User: A tyrosine sits among the nonpolar side chains of this site, on an NTP-binding protein from Pseudomonadota. The binder is an 87-residue minibinder.

Target: MSPADAQVLALQGPLTIASVGEWRERGRELARKGDLTIDLSAVTEADSAALAVLIDWLRTARGAGHTLTQRGMPGGLCSLAALYGVDELIPAQA

Starting binder: SVFDEIREYLKEAYEEREEDEDVEDYGDKLAERIKEILKSNLGDKASENFIDLVLAFIYALGERLHKGEEKLIDRYVNMFEELYENQ

Folding the sequences together gives this model.
Amino acid sequence: MSPADAQVLALQGPLTIASVGEWRERGRELARKGDLTIDLSAVTEADSAALAVLIDWLRTARGAGHTLTQRGMPGGLCSLAALYGVDELIPAQA
Amino acid sequence: SVFDEIREYLKEAYEEREEDEDVEDYGDKLAERIKEILKSNLGDKASENFIDLVLAFIYALGERLHKGEEKLIDRYVNMFEELYENQ
Repeated sequence: MSPADAQVLALQGPLTIASVGEWRERGRELARKGDLTIDLSAVTEADSAALAVLIDWLRTARGAGHTLTQRGMPGGLCSLAALYGVDELIPAQA
Repeated sequence: SVFDEIREYLKEAYEEREEDEDVEDYGDKLAERIKEILKSNLGDKASENFIDLVLAFIYALGERLHKGEEKLIDRYVNMFEELYENQ
């Protein structure tokens, strides 16, 4: 059951340029190892740095032959993704 | 400014794009040149984290520019400058 076997990385707190660094390498490692779902539902603040790490992780996953999806993306971050034309790049989990 | 230089390069790269050019190769070219511009002009003032975040966006921008979305250039460069100021 491939969707049930995907790992989940649950982010929390702010995802800004000052804070994304604590998550960046962990997400890269998980994306290389297998299919990954990023859970953003506990994120309290996000800016374009959050989009950058999601894009980086997506590229990492694709390079390793894996998928990356997200869930719980805050509405403000969804608006930013649309502004920069990357909303199609970061697929939402149904 | 360094961001004006990036803006001008991206506009040039957009004008020089070719329809049959591989999108990944196009992105690699942009990323390599932007990295050079950032390091050459900012040196230690640009953290590795900032550079990595910009380059992630450059790959996404390259895909959009390859599809003809020139309008995104100014939008992305303004965002890069904001990221730099907040690092």

How does it meet that tyrosine?

Reply: Every structure and outcome here reflects a prediction model's view of the interface, with nothing measured in a lab. The binder's fourth helix gathers R75, Y76 and M79 around target Y84, while its third helix lies across target A52 and I55. Each round is compared with the reference, the best design so far.

User: What happens to affinity when A60P, L72I and R75N enter the binder?

Reply: Predicted affinity falls. P60 presses more closely against target I55, V86 and L89, but proline tends to disrupt helices. N75 loses arginine's hydrogen bond to the target L83 backbone, and I72 slips away from target Y84. Any of these could contribute.

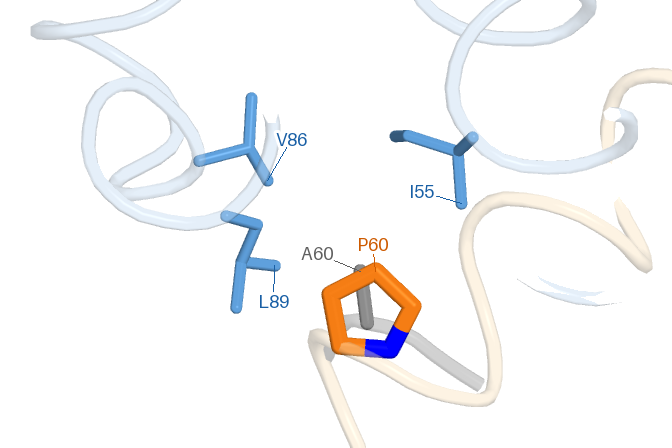
A60P beside target I55, V86 and L89, with the old side chain gray, the new one orange and target residues blue. Only one of the repeated predictions is pictured each time, with dashes for its possible hydrogen bonds; the text goes by what most predictions agree on, which may be fewer bonds.

User: Is the F50T, L53K, F57Y variant expected to keep, gain or lose binding?

Reply: It is likely to keep it. Y57 retains phenylalanine's contacts and adds a hydrogen bond to the target S48 backbone. K53 brings positive charge near target R24, and both it and T50 lose touch with target I17. Gains and losses may cancel, and the reference stays.

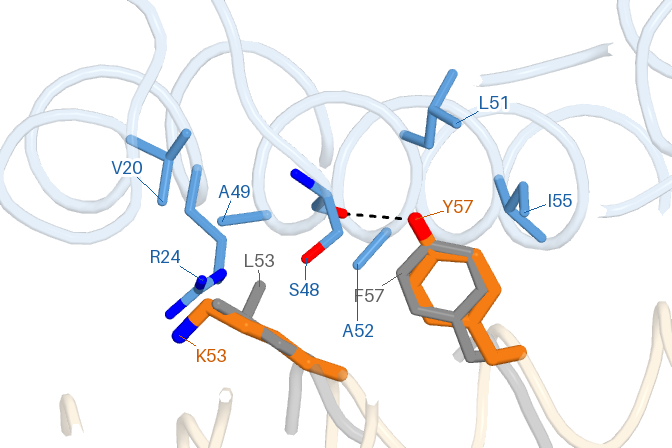
F57Y and L53K with target V20, R24, S48, A49, L51, A52 and I55.

User: What's the verdict on E24S?

Reply: Neutral, with predicted binding about the same. Serine gives up the salt bridge from the binder's second helix to target R59, so that pair appears dispensable here. The reference keeps E24.

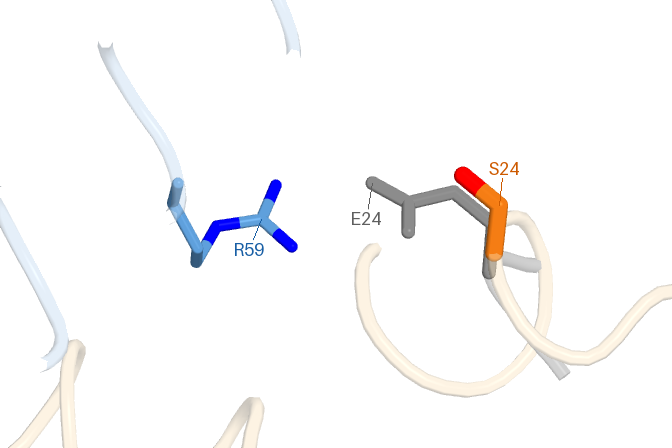
E24S near target R59.

User: For F57R with Y76N, which way does binding move?

Reply: Sharply downward in the prediction, and the binder cannot be placed reliably. In the reference, F57 covers target L51, A52 and I55, and Y76 rests against target Y84. Burying a charge and removing a ring are both plausible costs.

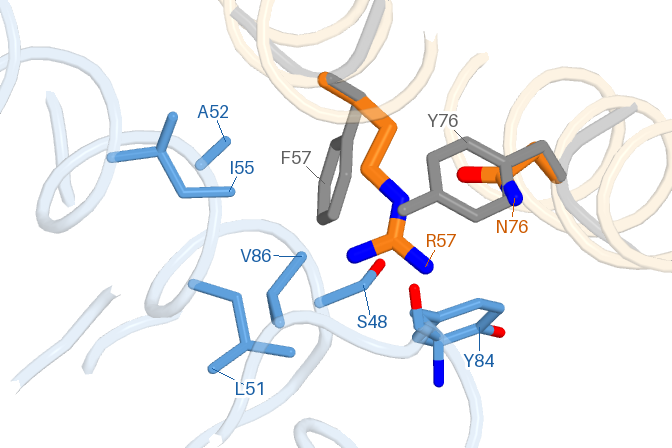
F57R and Y76N, laid onto the earlier design's pose, with target S48, L51, A52, I55, Y84 and V86.

User: How does affinity respond to E63D, R75K and Q87K?

Reply: Computed affinity drops. K75 still lies against target L83 and Y84 but lacks the backbone hydrogen bond, hinting that positive charge alone cannot replace arginine. D63 also loses a faint contact with target L89, and K87 only grazes target I17.

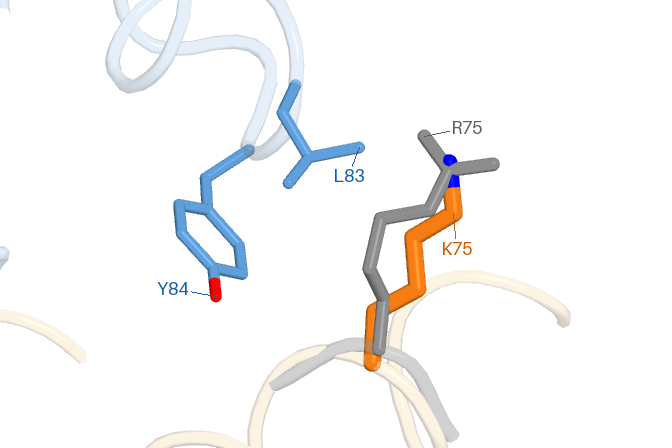
R75K beside target L83 and Y84.

User: Should E24I, F57E and Y59R together keep, gain or lose binding?

Reply: They are likely to lose a great deal, and no dependable binding arrangement emerges. E57 would put a charge on a nonpolar patch, while binder R59 would face target R59 without E24's offsetting charge. These explanations remain inferences.

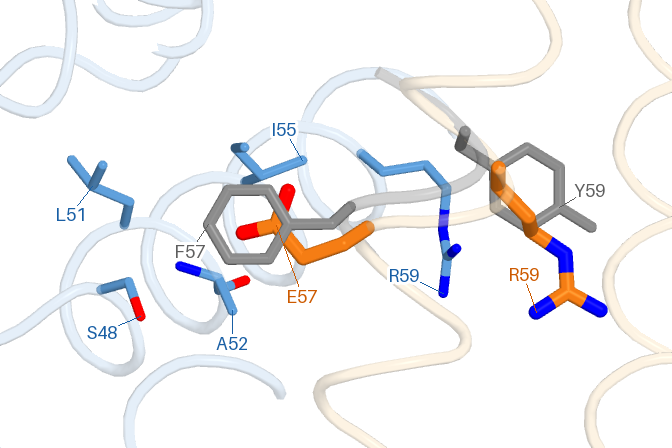
F57E and Y59R with target S48, L51, A52, I55 and R59.

User: What's the verdict on N49Y, D52F and R75W?

Reply: Strongly unfavourable, with much weaker predicted binding. Y49 trades hydrogen bonds with target I17 and R24 for one with G21. F52 touches target R24 but cannot form aspartate's salt bridge, and W75 loses the bond to target L83. The added bulk apparently cannot replace those polar links.

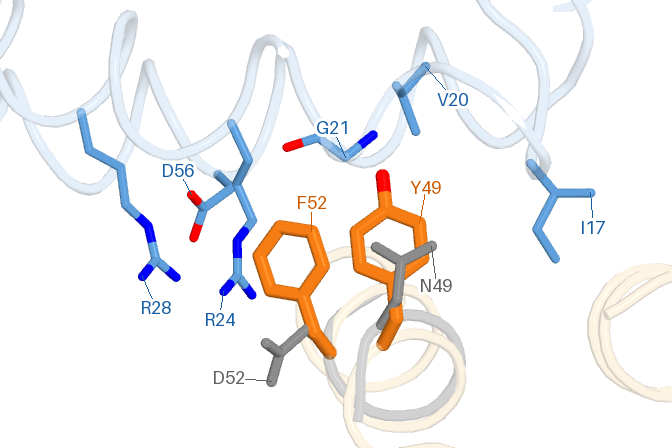
N49Y and D52F with target I17, V20, G21, R24, R28 and D56.

User: In which direction do F50V and M79W take binding?

Reply: Steeply downward, as modelled. V50 brushes target I17 much as phenylalanine does. W79 keeps methionine's neighbours, reaches target L51 and hydrogen-bonds to target S48, yet binder N49 and L53 lose their hold on target I17. The larger ring may be displacing the third helix.

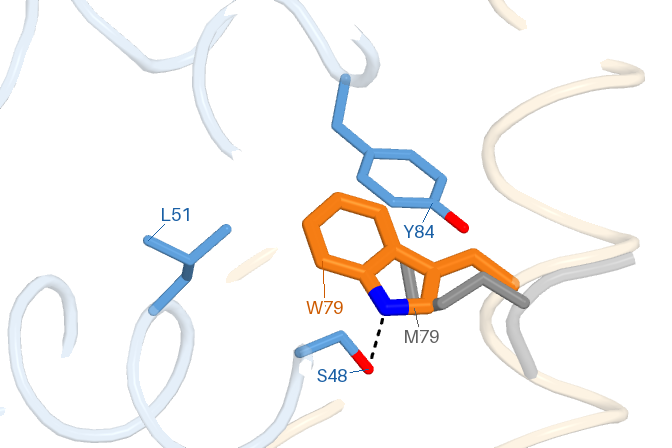
M79W among target S48, L51 and Y84.

User: What does E69K do to affinity?

Reply: Predicted affinity rises, and this becomes the reference. Neither side chain at this loop position touches the target steadily, though binder L72 now settles against target Y84. Reversing the charge may suit nearby target E88, but the contacts do not establish a cause.

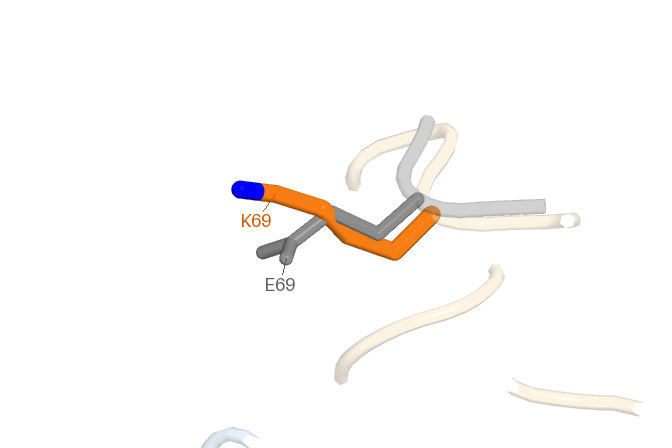
E69K, with no target residue close enough to be drawn.

User: Is L53V with A56D and E63V expected to keep, gain or lose binding?

Reply: It is likely to gain, and all three changes carry forward. Binder D56 forms a salt bridge with target R24, perhaps outweighing repulsion from the target's own D56. The smaller binder V53 keeps target I17, A49 and A52 but releases V20, while V63 makes no lasting contact. No change can be credited alone.

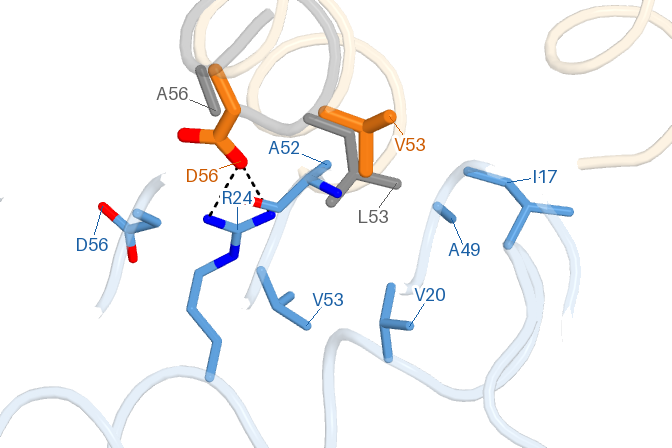
L53V and A56D with target I17, V20, R24, A49, A52, V53 and D56.

User: What's the verdict on N49F?

Reply: Unfavourable, with weaker modelled binding. The ring spreads over target I17, V20, G21, R24 and V53, but cannot make asparagine's hydrogen bond to the I17 backbone. Binder D56 also switches from target R24 to R59. A small polar side chain seems better suited here.

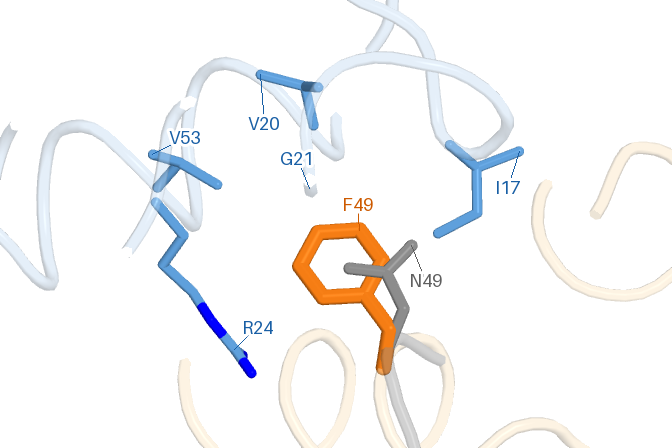
N49F against target I17, V20, G21, R24 and V53.

User: For S47A, A60V and L83I, which way does binding go?

Reply: Far downward, by prediction. Binder position 47 stays clear of the target, and binder I83 still touches target I17. V60 fills more space by target I55, V86 and L89, while binder R64 and L72 lose contacts. Crowding is possible, as is a helix penalty from the β-branched valine and isoleucine.

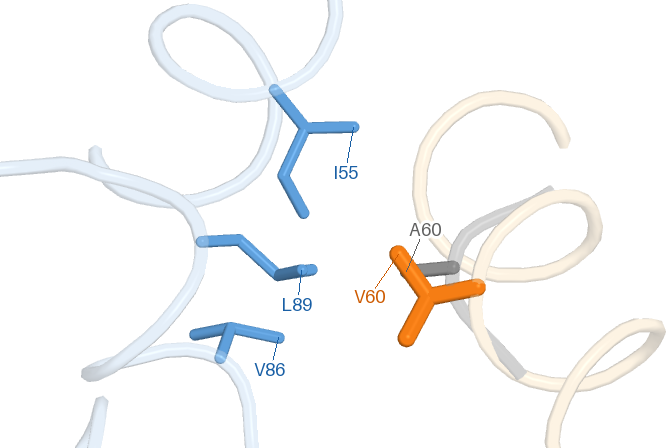
A60V facing target I55, V86 and L89.

User: What happens to affinity with Y76E?

Reply: Predicted affinity falls. Glutamate loses both the close fit against target Y84 and the hydrogen bond to its backbone, and binder R64 loses its salt bridge with target E88. This lone change suggests that tyrosine's combination of ring and hydroxyl matters.

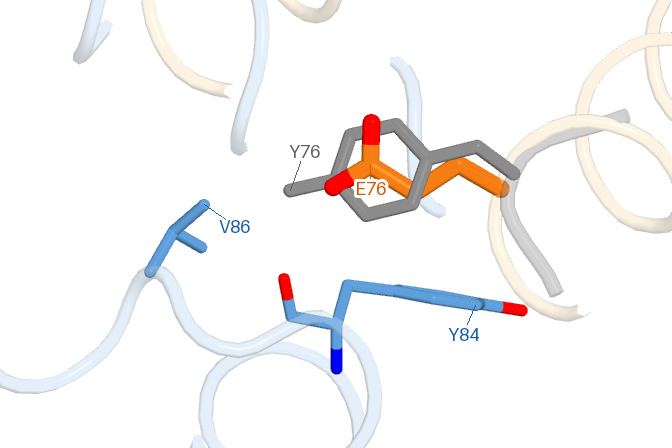
Y76E near target Y84 and V86.

User: Would E24R with Y76E keep, gain or lose binding?

Reply: It is likely to lose binding. E76 again scarcely reaches target Y84, and binder R24 abandons the salt bridge with target R59. Since Y76E alone is also unfavourable, it may account for the result.

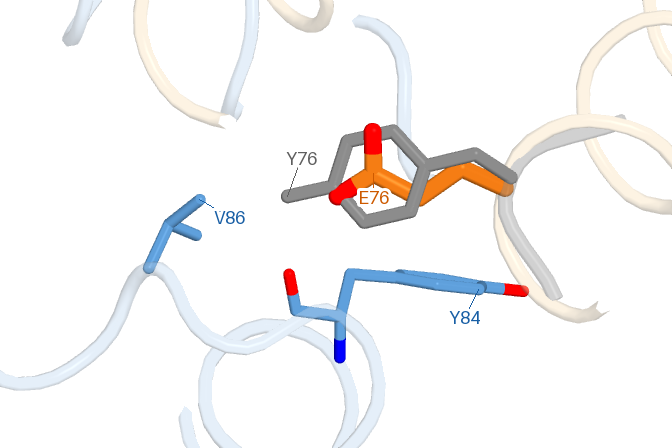
Y76E, from the paired variant, near target Y84 and V86.

User: What's the verdict on N86K?

Reply: Neutral, with computed binding essentially unchanged. Near the end of the fourth helix, lysine skims target I17 as asparagine does, and approaches target D47 without forming a salt bridge. The reference keeps N86.

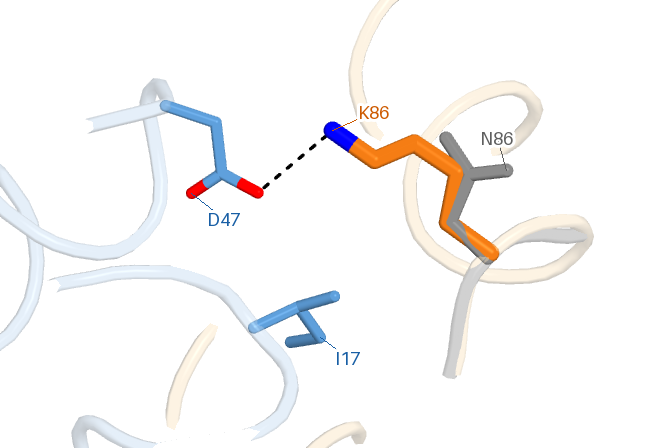
N86K near target I17 and D47.

User: Which direction does binding take with D56Y and R64V?

Reply: Downward, as predicted. Y56 touches more of the target but replaces the salt bridge to target R24 with a hydrogen bond. V64 gives up arginine's links to target G85, E88 and L89. The pairing leaves their separate effects unresolved.

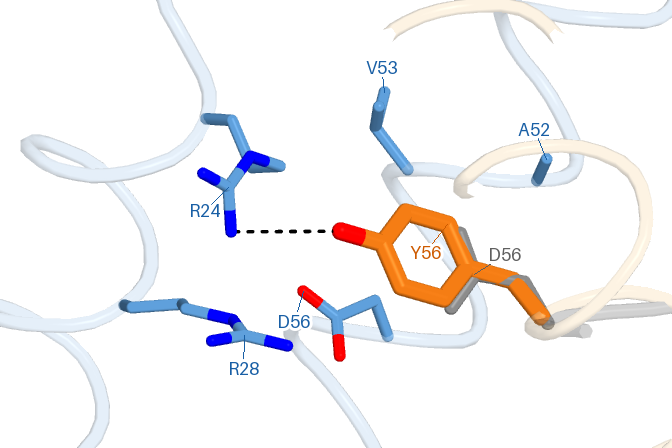
D56Y with target R24, R28, A52, V53 and D56.

User: What happens to affinity with F57L and R64A?

Reply: Predicted affinity rises, making this the reference. L57 keeps nonpolar contact with target L51 and A52, while binder Y59 takes up target I55. A64 leaves the interface, and binder K67 and K69 now pair with target E88. R64 therefore looks replaceable, which casts more suspicion on D56Y in the previous round.

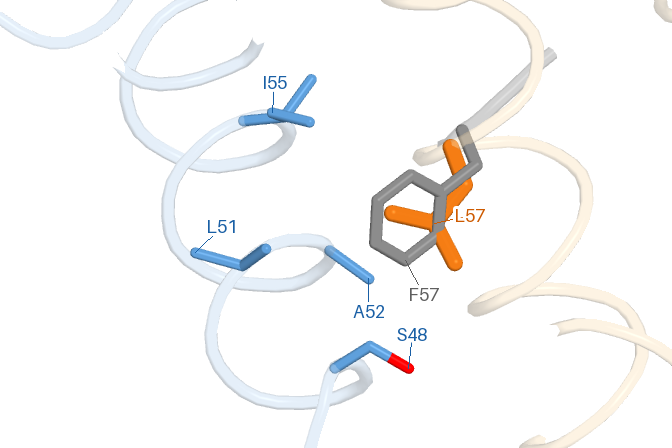
F57L with target S48, L51, A52 and I55.

User: Is the D56V, Y59F, A60Y variant expected to keep, gain or lose binding?

Reply: It is likely to lose heavily. V56 cannot form the salt bridge with target R24, and F59 draws away from target I55 and R59. Y60 pushes against target I55 and L89, possibly prying the helix away, as binder N49 and L57 lose their links to target I17 and L51, respectively.

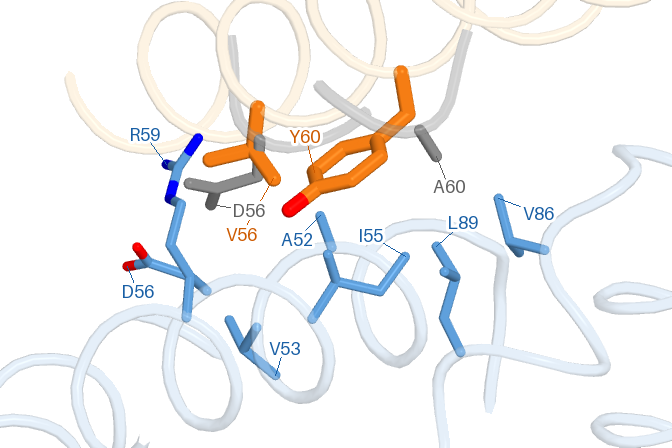
D56V and A60Y with target A52, V53, I55, D56, R59, V86 and L89.

User: Which design comes out best overall?

Reply: The one carrying L53V, A56D, F57L, E63V, R64A and E69K. It is predicted to bind far better than the start, with a confidently modelled interface.

Final binder: SVFDEIREYLKEAYEEREEDEDVEDYGDKLAERIKEILKSNLGDKASENFIDVVLDLIYALGVALHKGKEKLIDRYVNMFEELYENQ

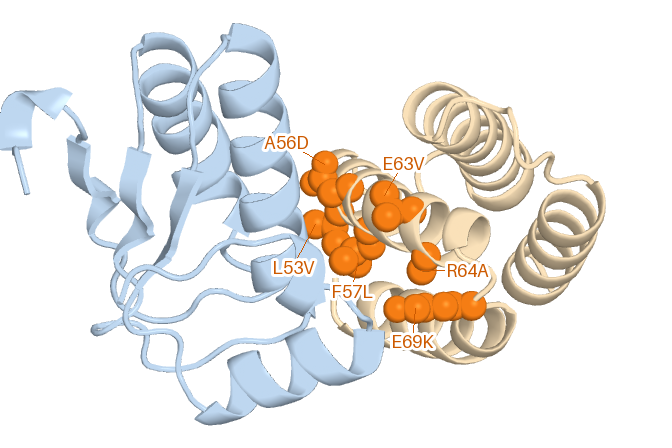
The final complex, with the target pale blue, the binder pale orange and side chains that differ from the start as orange spheres.

User: What does this target want from a binder?

Reply: The predictions favor surrounding target Y84 with binder Y76, R75 and M79, the first two also hydrogen-bonding to the target backbone. They favor N49 bonding to target I17, modest nonpolar side chains at binder 53 and 57 over target A52, and Y59 against target I55 and R59. Around that core, they favor aspartate at binder 56 for target R24 and lysines at 67 and 69 for target E88.

They disfavor a ring at binder 49 and glutamate at 76. With less certainty, because these changes come in groups, they argue against charge at 57, replacing R75 or D56, and enlarging A60 or M79. Extra contact often accompanies weaker predicted binding when it costs a backbone hydrogen bond.